User: A lone phenylalanine sits on a strand in the site where an antibody Fv is modelled against the SPOR domain-containing protein of Paenacidovorax monticola.

The target is: MQAKRYYITVGVFADGANARKVDKQLRQAKLPTQVQTVGTNKGEYTRVRAGPFRKASEARAAARRIRAMGLEAVVFQQR

The starting Fv is: VH: QVQLVQSGGGVVQPGRSLKLSCLASGYIPKKAWFNWVKQRPGRGLEWIGRIKYIDGKTHYNQDFKDRFTISRDKSKNTLYLQMNSLRPEDTAVYYCAREAHHALLDWGQGTLVTVSS VL: DIQMTQSPSTLSASVGDRVTITCKASENIGIFVSWYQQKPGKAPKLLIYGADLLLTGVPSRFSGSGSGTDFTLTISSLQPDDFATYYCGQLLNARATFGQGTKVEVK

Predicted complex (target, then binder):
């Protein structure tokens, strides 16, 4: 598929409980979510993102909703 | 997105102090960290430290810890870098930048400090 | 401290060239590298974070790759606006460090 996809980075957490809390908030708001664990020499981190979205406008609207919950929202694009 | 507007620079004599300001506007996430970065003329980026906006917790590069203090005033939406006992090697542009997701996402325009006799 | 070793220090290139800049971390940082562009007299600008996550508004000719200790920034076809200095950086564990920079200049 050649269409661009948009995602929103919501958080990167050392504490998995905080990641799970945020993931639950996003699901309760009916936002698609992805959760990924990344290992480093400094420990494991859990990244929570919302998406995918097919249009930039959809991602921006979702990011506004996420910020209204008091959360970080950074839109990025990925092939 | 957070916009960062910097002020407070100038020319000062060695041994003097200077306080730099970084005005933040727009949405500031509760757990936002703000960083200060030094860049000497023609040189690379050197991290000074950071402050957590909501509670004022700080972390410092040890090279700066003895002379530089990071603070904030939430009522003014402003971050500060207090620089004491200034030396000629402190001549640099100083940036404030908001941290997000282990990167420096929003940058101020920079403030030039010149330390000369 | 995590050292970031960037290469090359200077790179001469022509418009249309494929440009590759590398950054090596002194320990495993997973994907937590960021890339910045800086033009003379201007603040650095974040291009890529999380190794390969391109911010909206950054041209798609920019891409990032790598994990662990070895990271790459690629410009697929250099444009006049891309002559600048590039930095990699990491912000793990309450401390930021940056590569020394790569100046991309006209050949």
């Amino acid at each position: 598929m050649q269409a661009k996809r948009y995602y929103i980075t919501v958080g990167v957490f050392a504490d998995g409980a905080n990641a799970r809390k945020v993931d639950k908030q996003l699901r309760q708001a009916k936002l698609p979510t992805q959760v990924q664990t990344v290992g480093t020499n400094k420990g494991e981190y859990t990244r929570v993102r919302a998406g995918p979205f097919r249009k930039a406008s959809e991602a921006r609207a979702a990011a506004r909703r996420i910020r209204a919950m008091g959360l970080e929202a950074v839109v990025f694009q990925q092939r | 997105q957070v916009q960062l507007v910097q002020s407070g620079g100038g020319v000062v004599q060695p041994g003097r102090s200077l306080k730099l300001s970084c005005l933040a506007s727009g949405y500031i996430p509760k757990k936002a960290w703000f960083n200060w970065v030094k860049q000497r003329p023609g040189r690379g980026l050197e991290w000074i430290g950071r402050i957590k906006y909501i509670d004022g917790k700080t972390h410092y590069n040890q090279d700066f810890k003895d002379r530089f203090t990071i603070s904030r005033d939430k009522s003014k939406n402003t971050l500060y870098l207090q620089m004491n006992s200034l030396r000629p090697e402190d001549t640099a542009v100083y940036y404030c930048a908001r941290e997000a997701h282990h990167a420096l996402l929003d940058w101020g325009q920079g403030t030039l400090v010149t330390v000369s006799s | 401290d995590i050292q970031m070793t960037q290469s090359p220090s200077t790179l001469s290139a022509s418009v249309g060239d494929r440009v590759t800049i590398t950054c090596k971390a002194s320990e495993n940082i997973g994907i937590f590298v960021s890339w910045y562009q800086q033009k003379p007299g201007k603040a650095p600008k974040l291009l890529i974070y999380g190794a390969d996550l391109l911010l909206t508004g950054v041209p798609s000719r920019f891409s990032g790759s790598g994990s662990g200790t070895d990271f790459t920034l690629t410009i697929s076809s250099l444009q006049p606006d891309d002559f600048a200095t590039y930095y990699c950086g990491q912000l793990l564990n309450a401390r930021a460090t940056f590569g020394q920079g790569t100046k991309v200049e006209v050949k």

How should I read the comparisons?

Expert: All structures and binding effects here are computed estimates that only experiments could confirm. Each round tests a mutation on the running best. H: and L: mark the binder's heavy and light chains, numbered sequentially along each; unprefixed residues, such as that phenylalanine, Phe76, are the target's.

User: Is binding worse or better with L:Thr56Tyr?

Expert: Better, by prediction, so it enters the running best. In CDR-L2, threonine touches Tyr6, Val75 and Phe76. Tyrosine gives up Phe76 but reaches the helix residues Ala56 and Arg60, hydrogen bonds to Arg60, and forms a backbone-to-backbone hydrogen bond with Val75. The larger side chain seems to fill the space between strand and helix.

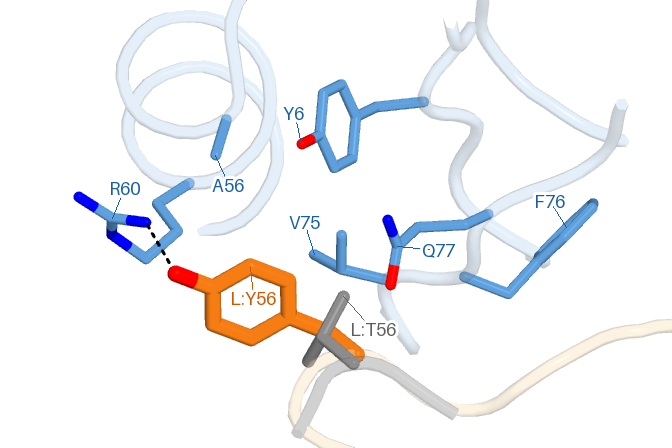
L:Thr56Tyr beside Tyr6, Ala56, Arg60 and Val75, with the old side chain gray, the new one orange and target residues blue. Dashes in these pictures mark polar contacts in a single prediction; some don't hold up in repeat predictions, and the text doesn't count them.

User: Evaluate the effect of H:Arg98Phe on affinity.

Expert: Predicted affinity decreases, and arginine stays. This CDR-H3 residue forms a salt bridge with Glu72, on a target loop. Phenylalanine only grazes the glutamate, and an uncharged ring probably cannot replace the charge pairing.

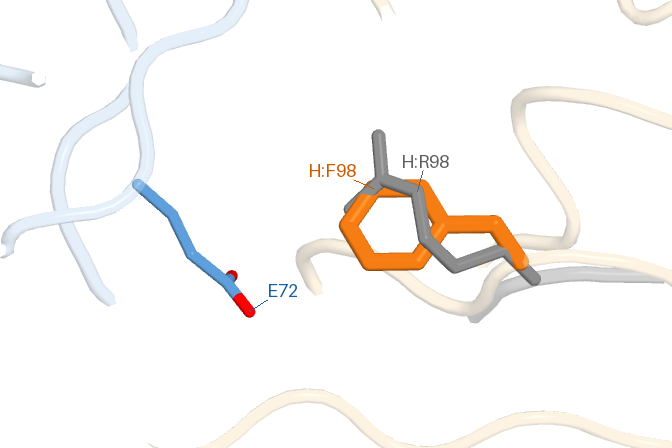
H:Arg98Phe with the target's Glu72.

User: Does L:Leu55Phe enhance binding?

Expert: No, it is expected to reduce binding, so leucine remains. In CDR-L2, leucine lightly brushes the strand from Val74 to Gln77. Phenylalanine rests more firmly on Val74, and neighboring residues gain contacts too, although a distant hydrogen bond from H:Gln1 to Arg67 disappears. The local contacts do not explain the decline.

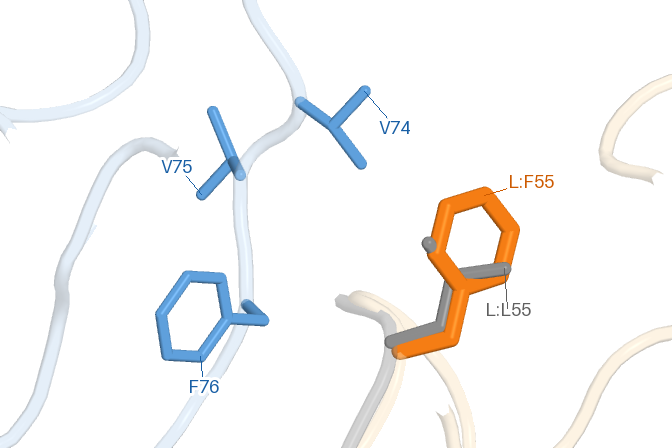
L:Leu55Phe near Val74, Val75 and Phe76.

User: Is L:Asp52Glu worse or better?

Expert: Neither; predicted binding is about unchanged, and aspartate is kept. It has no consistent target contact from this CDR-L2 position. Glutamate carries the same charge one carbon farther and just reaches Gln78, apparently too lightly to matter.

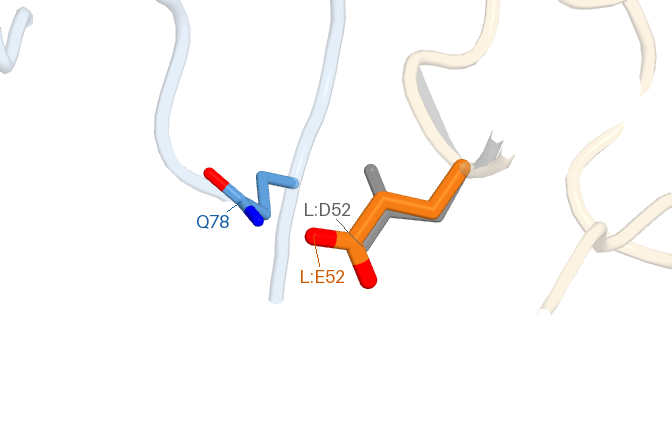
L:Asp52Glu with the target's Gln78.

User: What does L:Tyr56Arg do to affinity?

Expert: Computed affinity falls sharply, so tyrosine stays. Arginine still touches Arg60 and Val75, but loses Tyr6, Ala56 and both hydrogen bonds. It also brings a positive charge close to that of Arg60, so repulsion probably compounds the poorer fit.

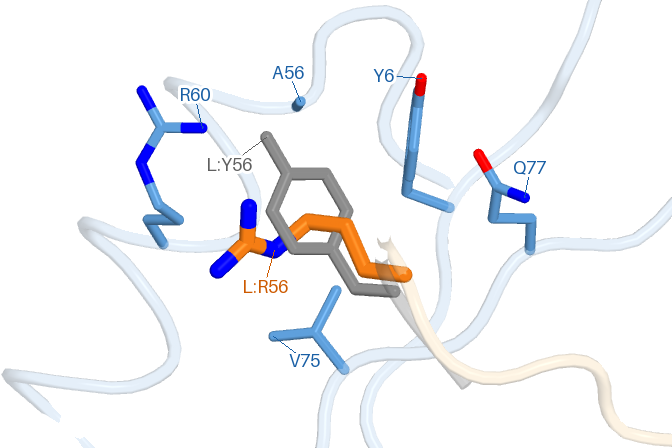
L:Tyr56Arg among Tyr6, Ala56, Arg60 and Val75.

User: Does the L:Gly30Asp variant bind more tightly?

Expert: No, it is predicted to bind much more weakly, and glycine is retained. This CDR-L1 glycine skims Val38, Gly39 and Thr40. Aspartate presses against all of them and hydrogen bonds to the Gly39 backbone, but L:Glu27 loses contact with Asn41, L:Asn28 with Thr40, and L:Ile2 with Lys42. A side chain here may push the loop out of its close fit.

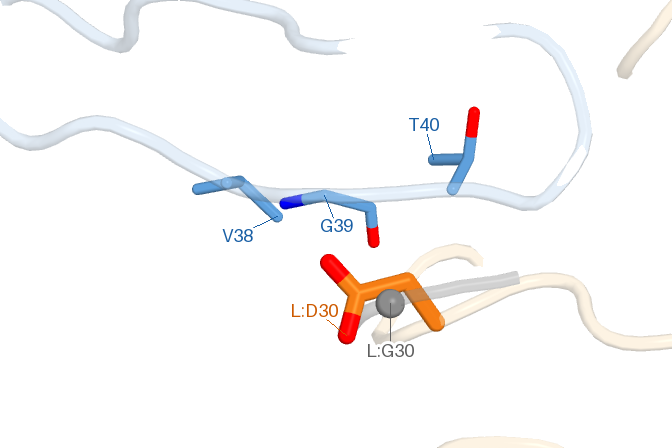
L:Gly30Asp alongside Val38, Gly39 and Thr40.

User: Is binding worse or better with L:Tyr49Phe?

Expert: Far worse in the prediction, so the running best stands. This framework tyrosine lies against Thr9, Val74 and Phe76 and hydrogen bonds to Thr9. Phenylalanine keeps the ring contacts but lacks the hydroxyl. That points to the hydrogen bond as important, perhaps because Thr9 is otherwise covered without a polar partner.

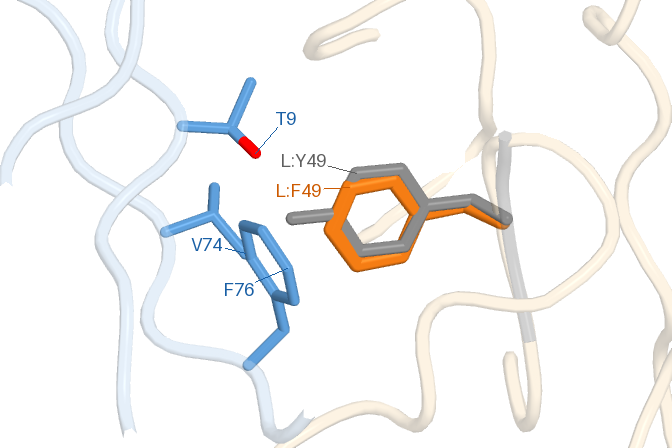
L:Tyr49Phe against Thr9, Val74 and Phe76.

User: Evaluate the effect of H:His101Phe.

Expert: Modelled affinity increases, and the mutation joins the running best. In CDR-H3, histidine hydrogen bonds to the Thr9 backbone and touches Thr9, Val10, Glu72 and Val74. Phenylalanine forfeits the bond but keeps those contacts and extends over Gly11 and Val12. Covering this largely nonpolar strand surface appears to be worth more than the bond.

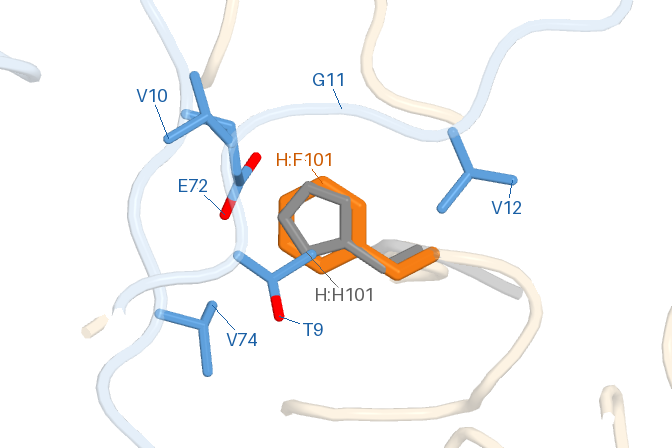
H:His101Phe with Thr9, Val10, Gly11, Val12, Glu72 and Val74.

User: Does L:Tyr56Leu enhance binding?

Expert: No, predicted binding is essentially unaltered, and tyrosine carries on. Leucine loses Ala56 and the hydrogen bond to Arg60, adds Gln77, and preserves contact with Tyr6, Arg60 and Val75, including the backbone bond. Taken with threonine and arginine, this suggests that the position needs uncharged, hydrophobic bulk more than a hydroxyl or ring.

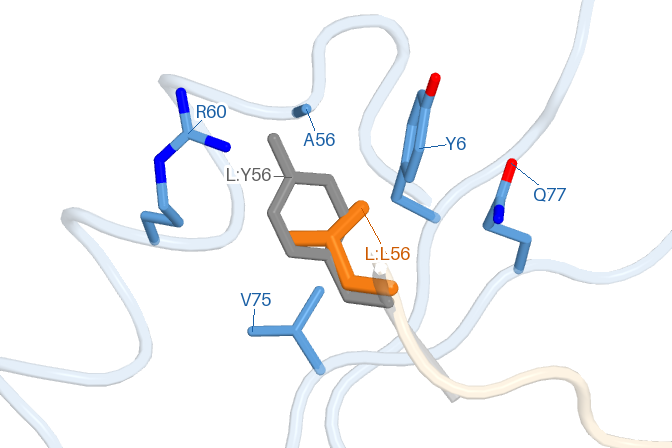
L:Tyr56Leu among Tyr6, Arg60, Val75 and Gln77.

User: Is L:Ile31Pro worse or better for binding?

Expert: Better, as modelled, and proline is carried forward. Both side chains touch Val38 from CDR-L1. With proline, the adjacent L:Phe32 also reaches Arg47, while L:Ile2 leaves Lys42. Proline restricts the backbone and may hold the loop in a favorable shape, though its own contacts do not account for the gain.

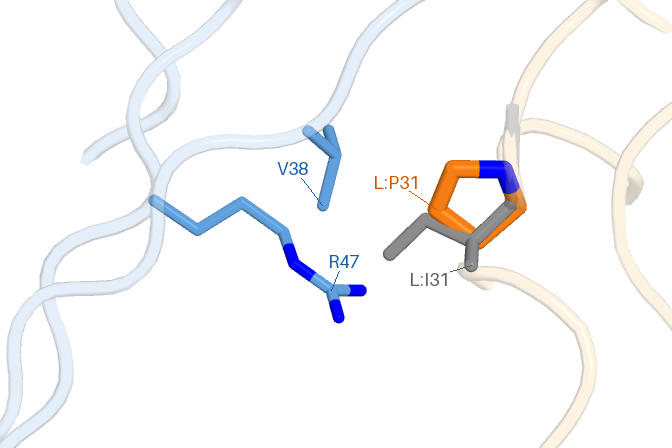
L:Ile31Pro near Val38 and Arg47.

User: How does L:Leu92Phe affect affinity?

Expert: It has no discernible effect on computed affinity, so leucine stays. Either side chain meets Thr40, Lys42 and Tyr45 from CDR-L3, so the ring finds no new partner. The salt bridge between L:Glu27 and Lys42 and the contact between H:His102 and Val12 both vanish, without an evident net cost.

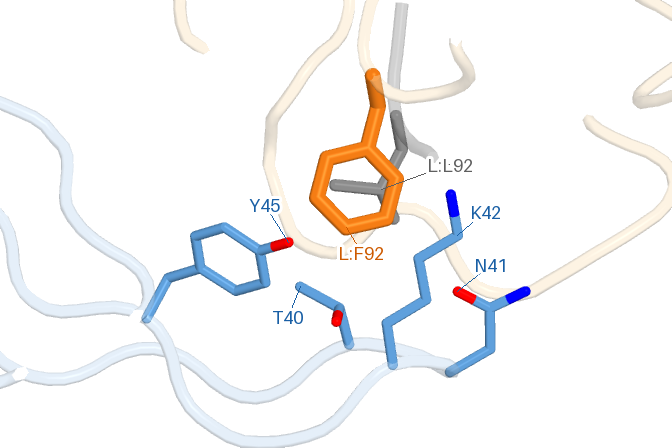
L:Leu92Phe with Thr40, Asn41, Lys42 and Tyr45.

User: Does L:Phe32Asn strengthen binding?

Expert: No, it greatly reduces predicted binding, and phenylalanine remains. This CDR-L1 ring nestles among Val12, Val38, Thr40, Tyr45 and Arg47, whereas asparagine makes only a glancing contact with Thr40. H:His102 trades Val12 for Tyr45, but the small polar replacement probably leaves a hydrophobic hollow unfilled.

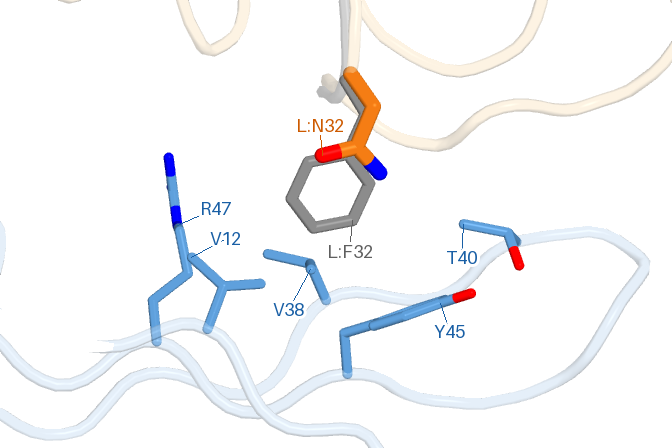
L:Phe32Asn amid Val12, Val38, Thr40, Tyr45 and Arg47.

User: Is binding worse or better with L:Leu53Asp?

Expert: Neither; the prediction hardly moves, and leucine is kept. It rests on Phe76 from CDR-L2. Aspartate maintains that contact and adds a salt bridge with Arg49, while L:Phe32 loses Arg47. The new charge pair may just offset the cost of placing a carboxylate against an aromatic ring.

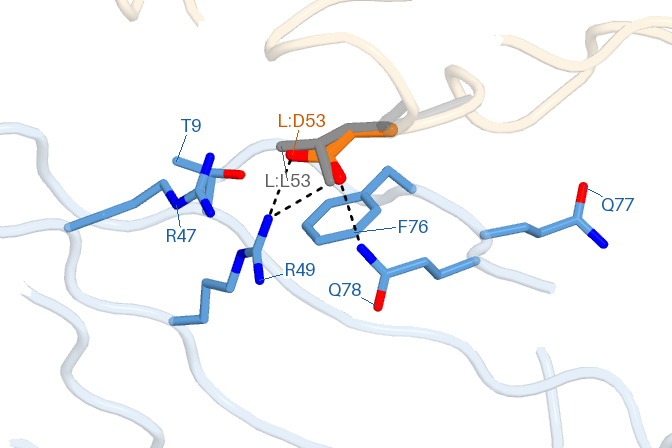
L:Leu53Asp near Arg47, Arg49 and Phe76.

User: Evaluate the effect of H:Leu105Ile on affinity.

Expert: No real change is expected, so the running best is the same. In CDR-H3, leucine now only brushes Val74, and isoleucine sits more snugly against it. The two are alike in size and hydrophobicity, and the different branching seems to matter little.

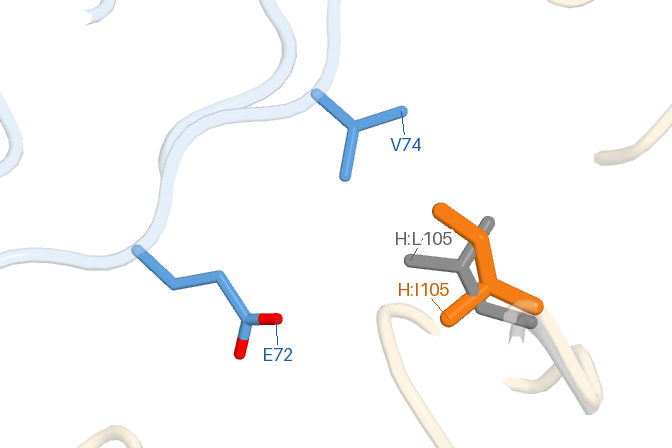
H:Leu105Ile near Glu72 and Val74.

User: Does the L:Phe32Ser variant enhance binding?

Expert: No, it reduces modelled binding, and phenylalanine stays. Serine hydrogen bonds to Tyr45 but gives up the ring's spread across Val12, Val38, Thr40 and Arg47, and L:Leu92 also loses Tyr45. The bond may be why the decline is milder than with asparagine, but neither small polar residue appears to make up for the ring.

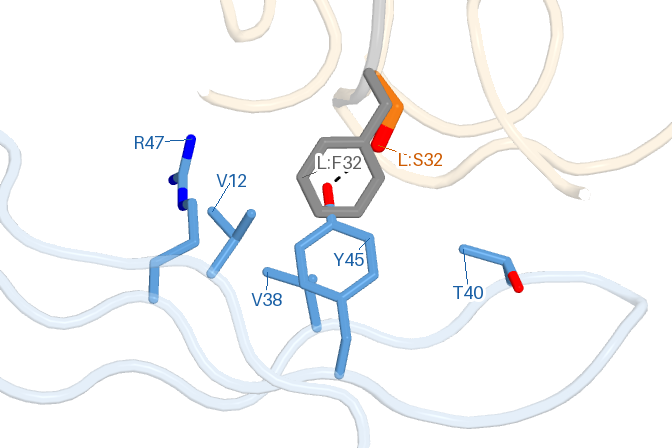
L:Phe32Ser amid Val12, Val38, Thr40, Tyr45 and Arg47.

User: Is L:Asp52Asn worse or better?

Expert: Neither; computed binding is much the same, and aspartate remains. In the current running best it hydrogen bonds to Gln78, whereas asparagine merely skims Gln77 and Gln78. Since glutamate also makes little difference, neither that bond nor the charge looks essential.

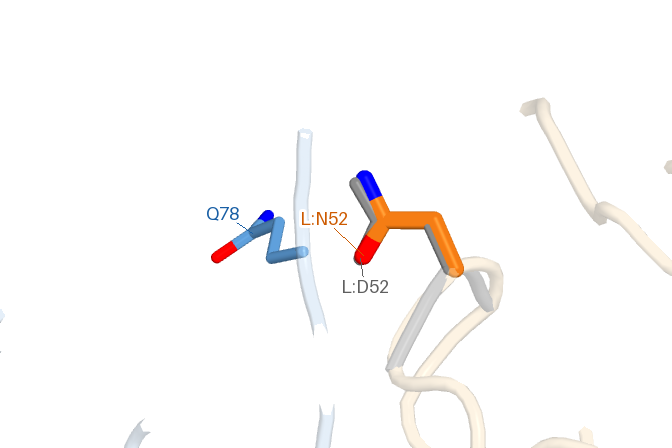
L:Asp52Asn with the target's Gln78.

User: What is the effect of L:Val33Leu on affinity?

Expert: Predicted affinity shows no discernible change, so valine is kept. Neither side chain makes lasting contact with the target from this CDR-L1 position. L:Asn28 gains a contact with Asn41, but the extra carbon seems simply to be tolerated.

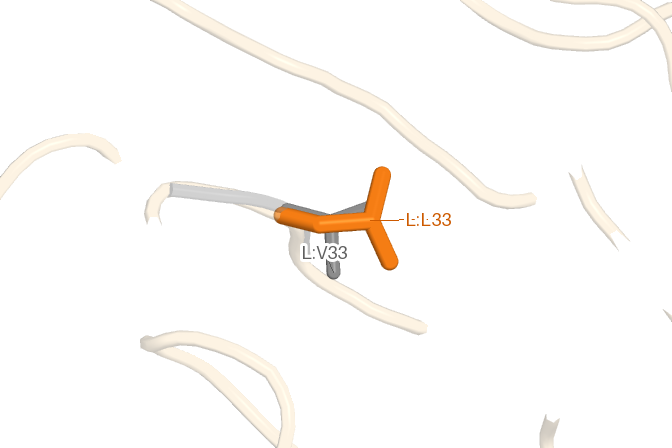
L:Val33Leu, with no target residue close enough to be drawn.

User: Which design is best overall?

Expert: The one carrying L:Thr56Tyr/H:His101Phe/L:Ile31Pro. It is predicted to bind far better than the starting Fv, with a confidently modelled interface.

Its sequence is: VH: QVQLVQSGGGVVQPGRSLKLSCLASGYIPKKAWFNWVKQRPGRGLEWIGRIKYIDGKTHYNQDFKDRFTISRDKSKNTLYLQMNSLRPEDTAVYYCAREAFHALLDWGQGTLVTVSS VL: DIQMTQSPSTLSASVGDRVTITCKASENIGPFVSWYQQKPGKAPKLLIYGADLLLYGVPSRFSGSGSGTDFTLTISSLQPDDFATYYCGQLLNARATFGQGTKVEVK

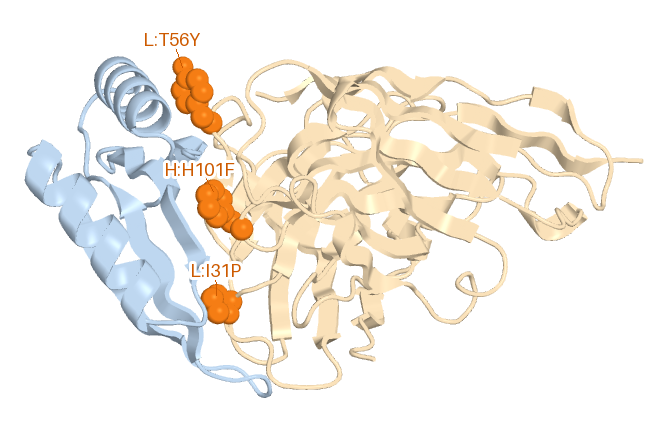
The whole final complex, with the target pale blue, the binder pale orange and the side chains that differ from the start as orange spheres.

User: What does this target want from a binder?

Expert: The predictions favor hydrophobic side chains on its strands: phenylalanine at H:101 across Thr9 to Val12 and Val74, phenylalanine at L:32 between Val12, Val38 and Tyr45, and tyrosine or leucine at L:56 between Tyr6, Val75 and Arg60. They also favor particular polar partners, the hydroxyl of L:Tyr49 for Thr9 and the positive charge of H:Arg98 for Glu72. Near Val38, CDR-L1 does best with glycine at L:30 and proline at L:31.

They argue against a positive charge beside Arg60, small polar residues at L:32, aspartate at L:30 and phenylalanine at L:55. The substitutions tried at L:33, L:52, L:53, L:92 and H:105 are tolerated without predicted benefit, and an added hydrogen bond or salt bridge does not by itself ensure a better design.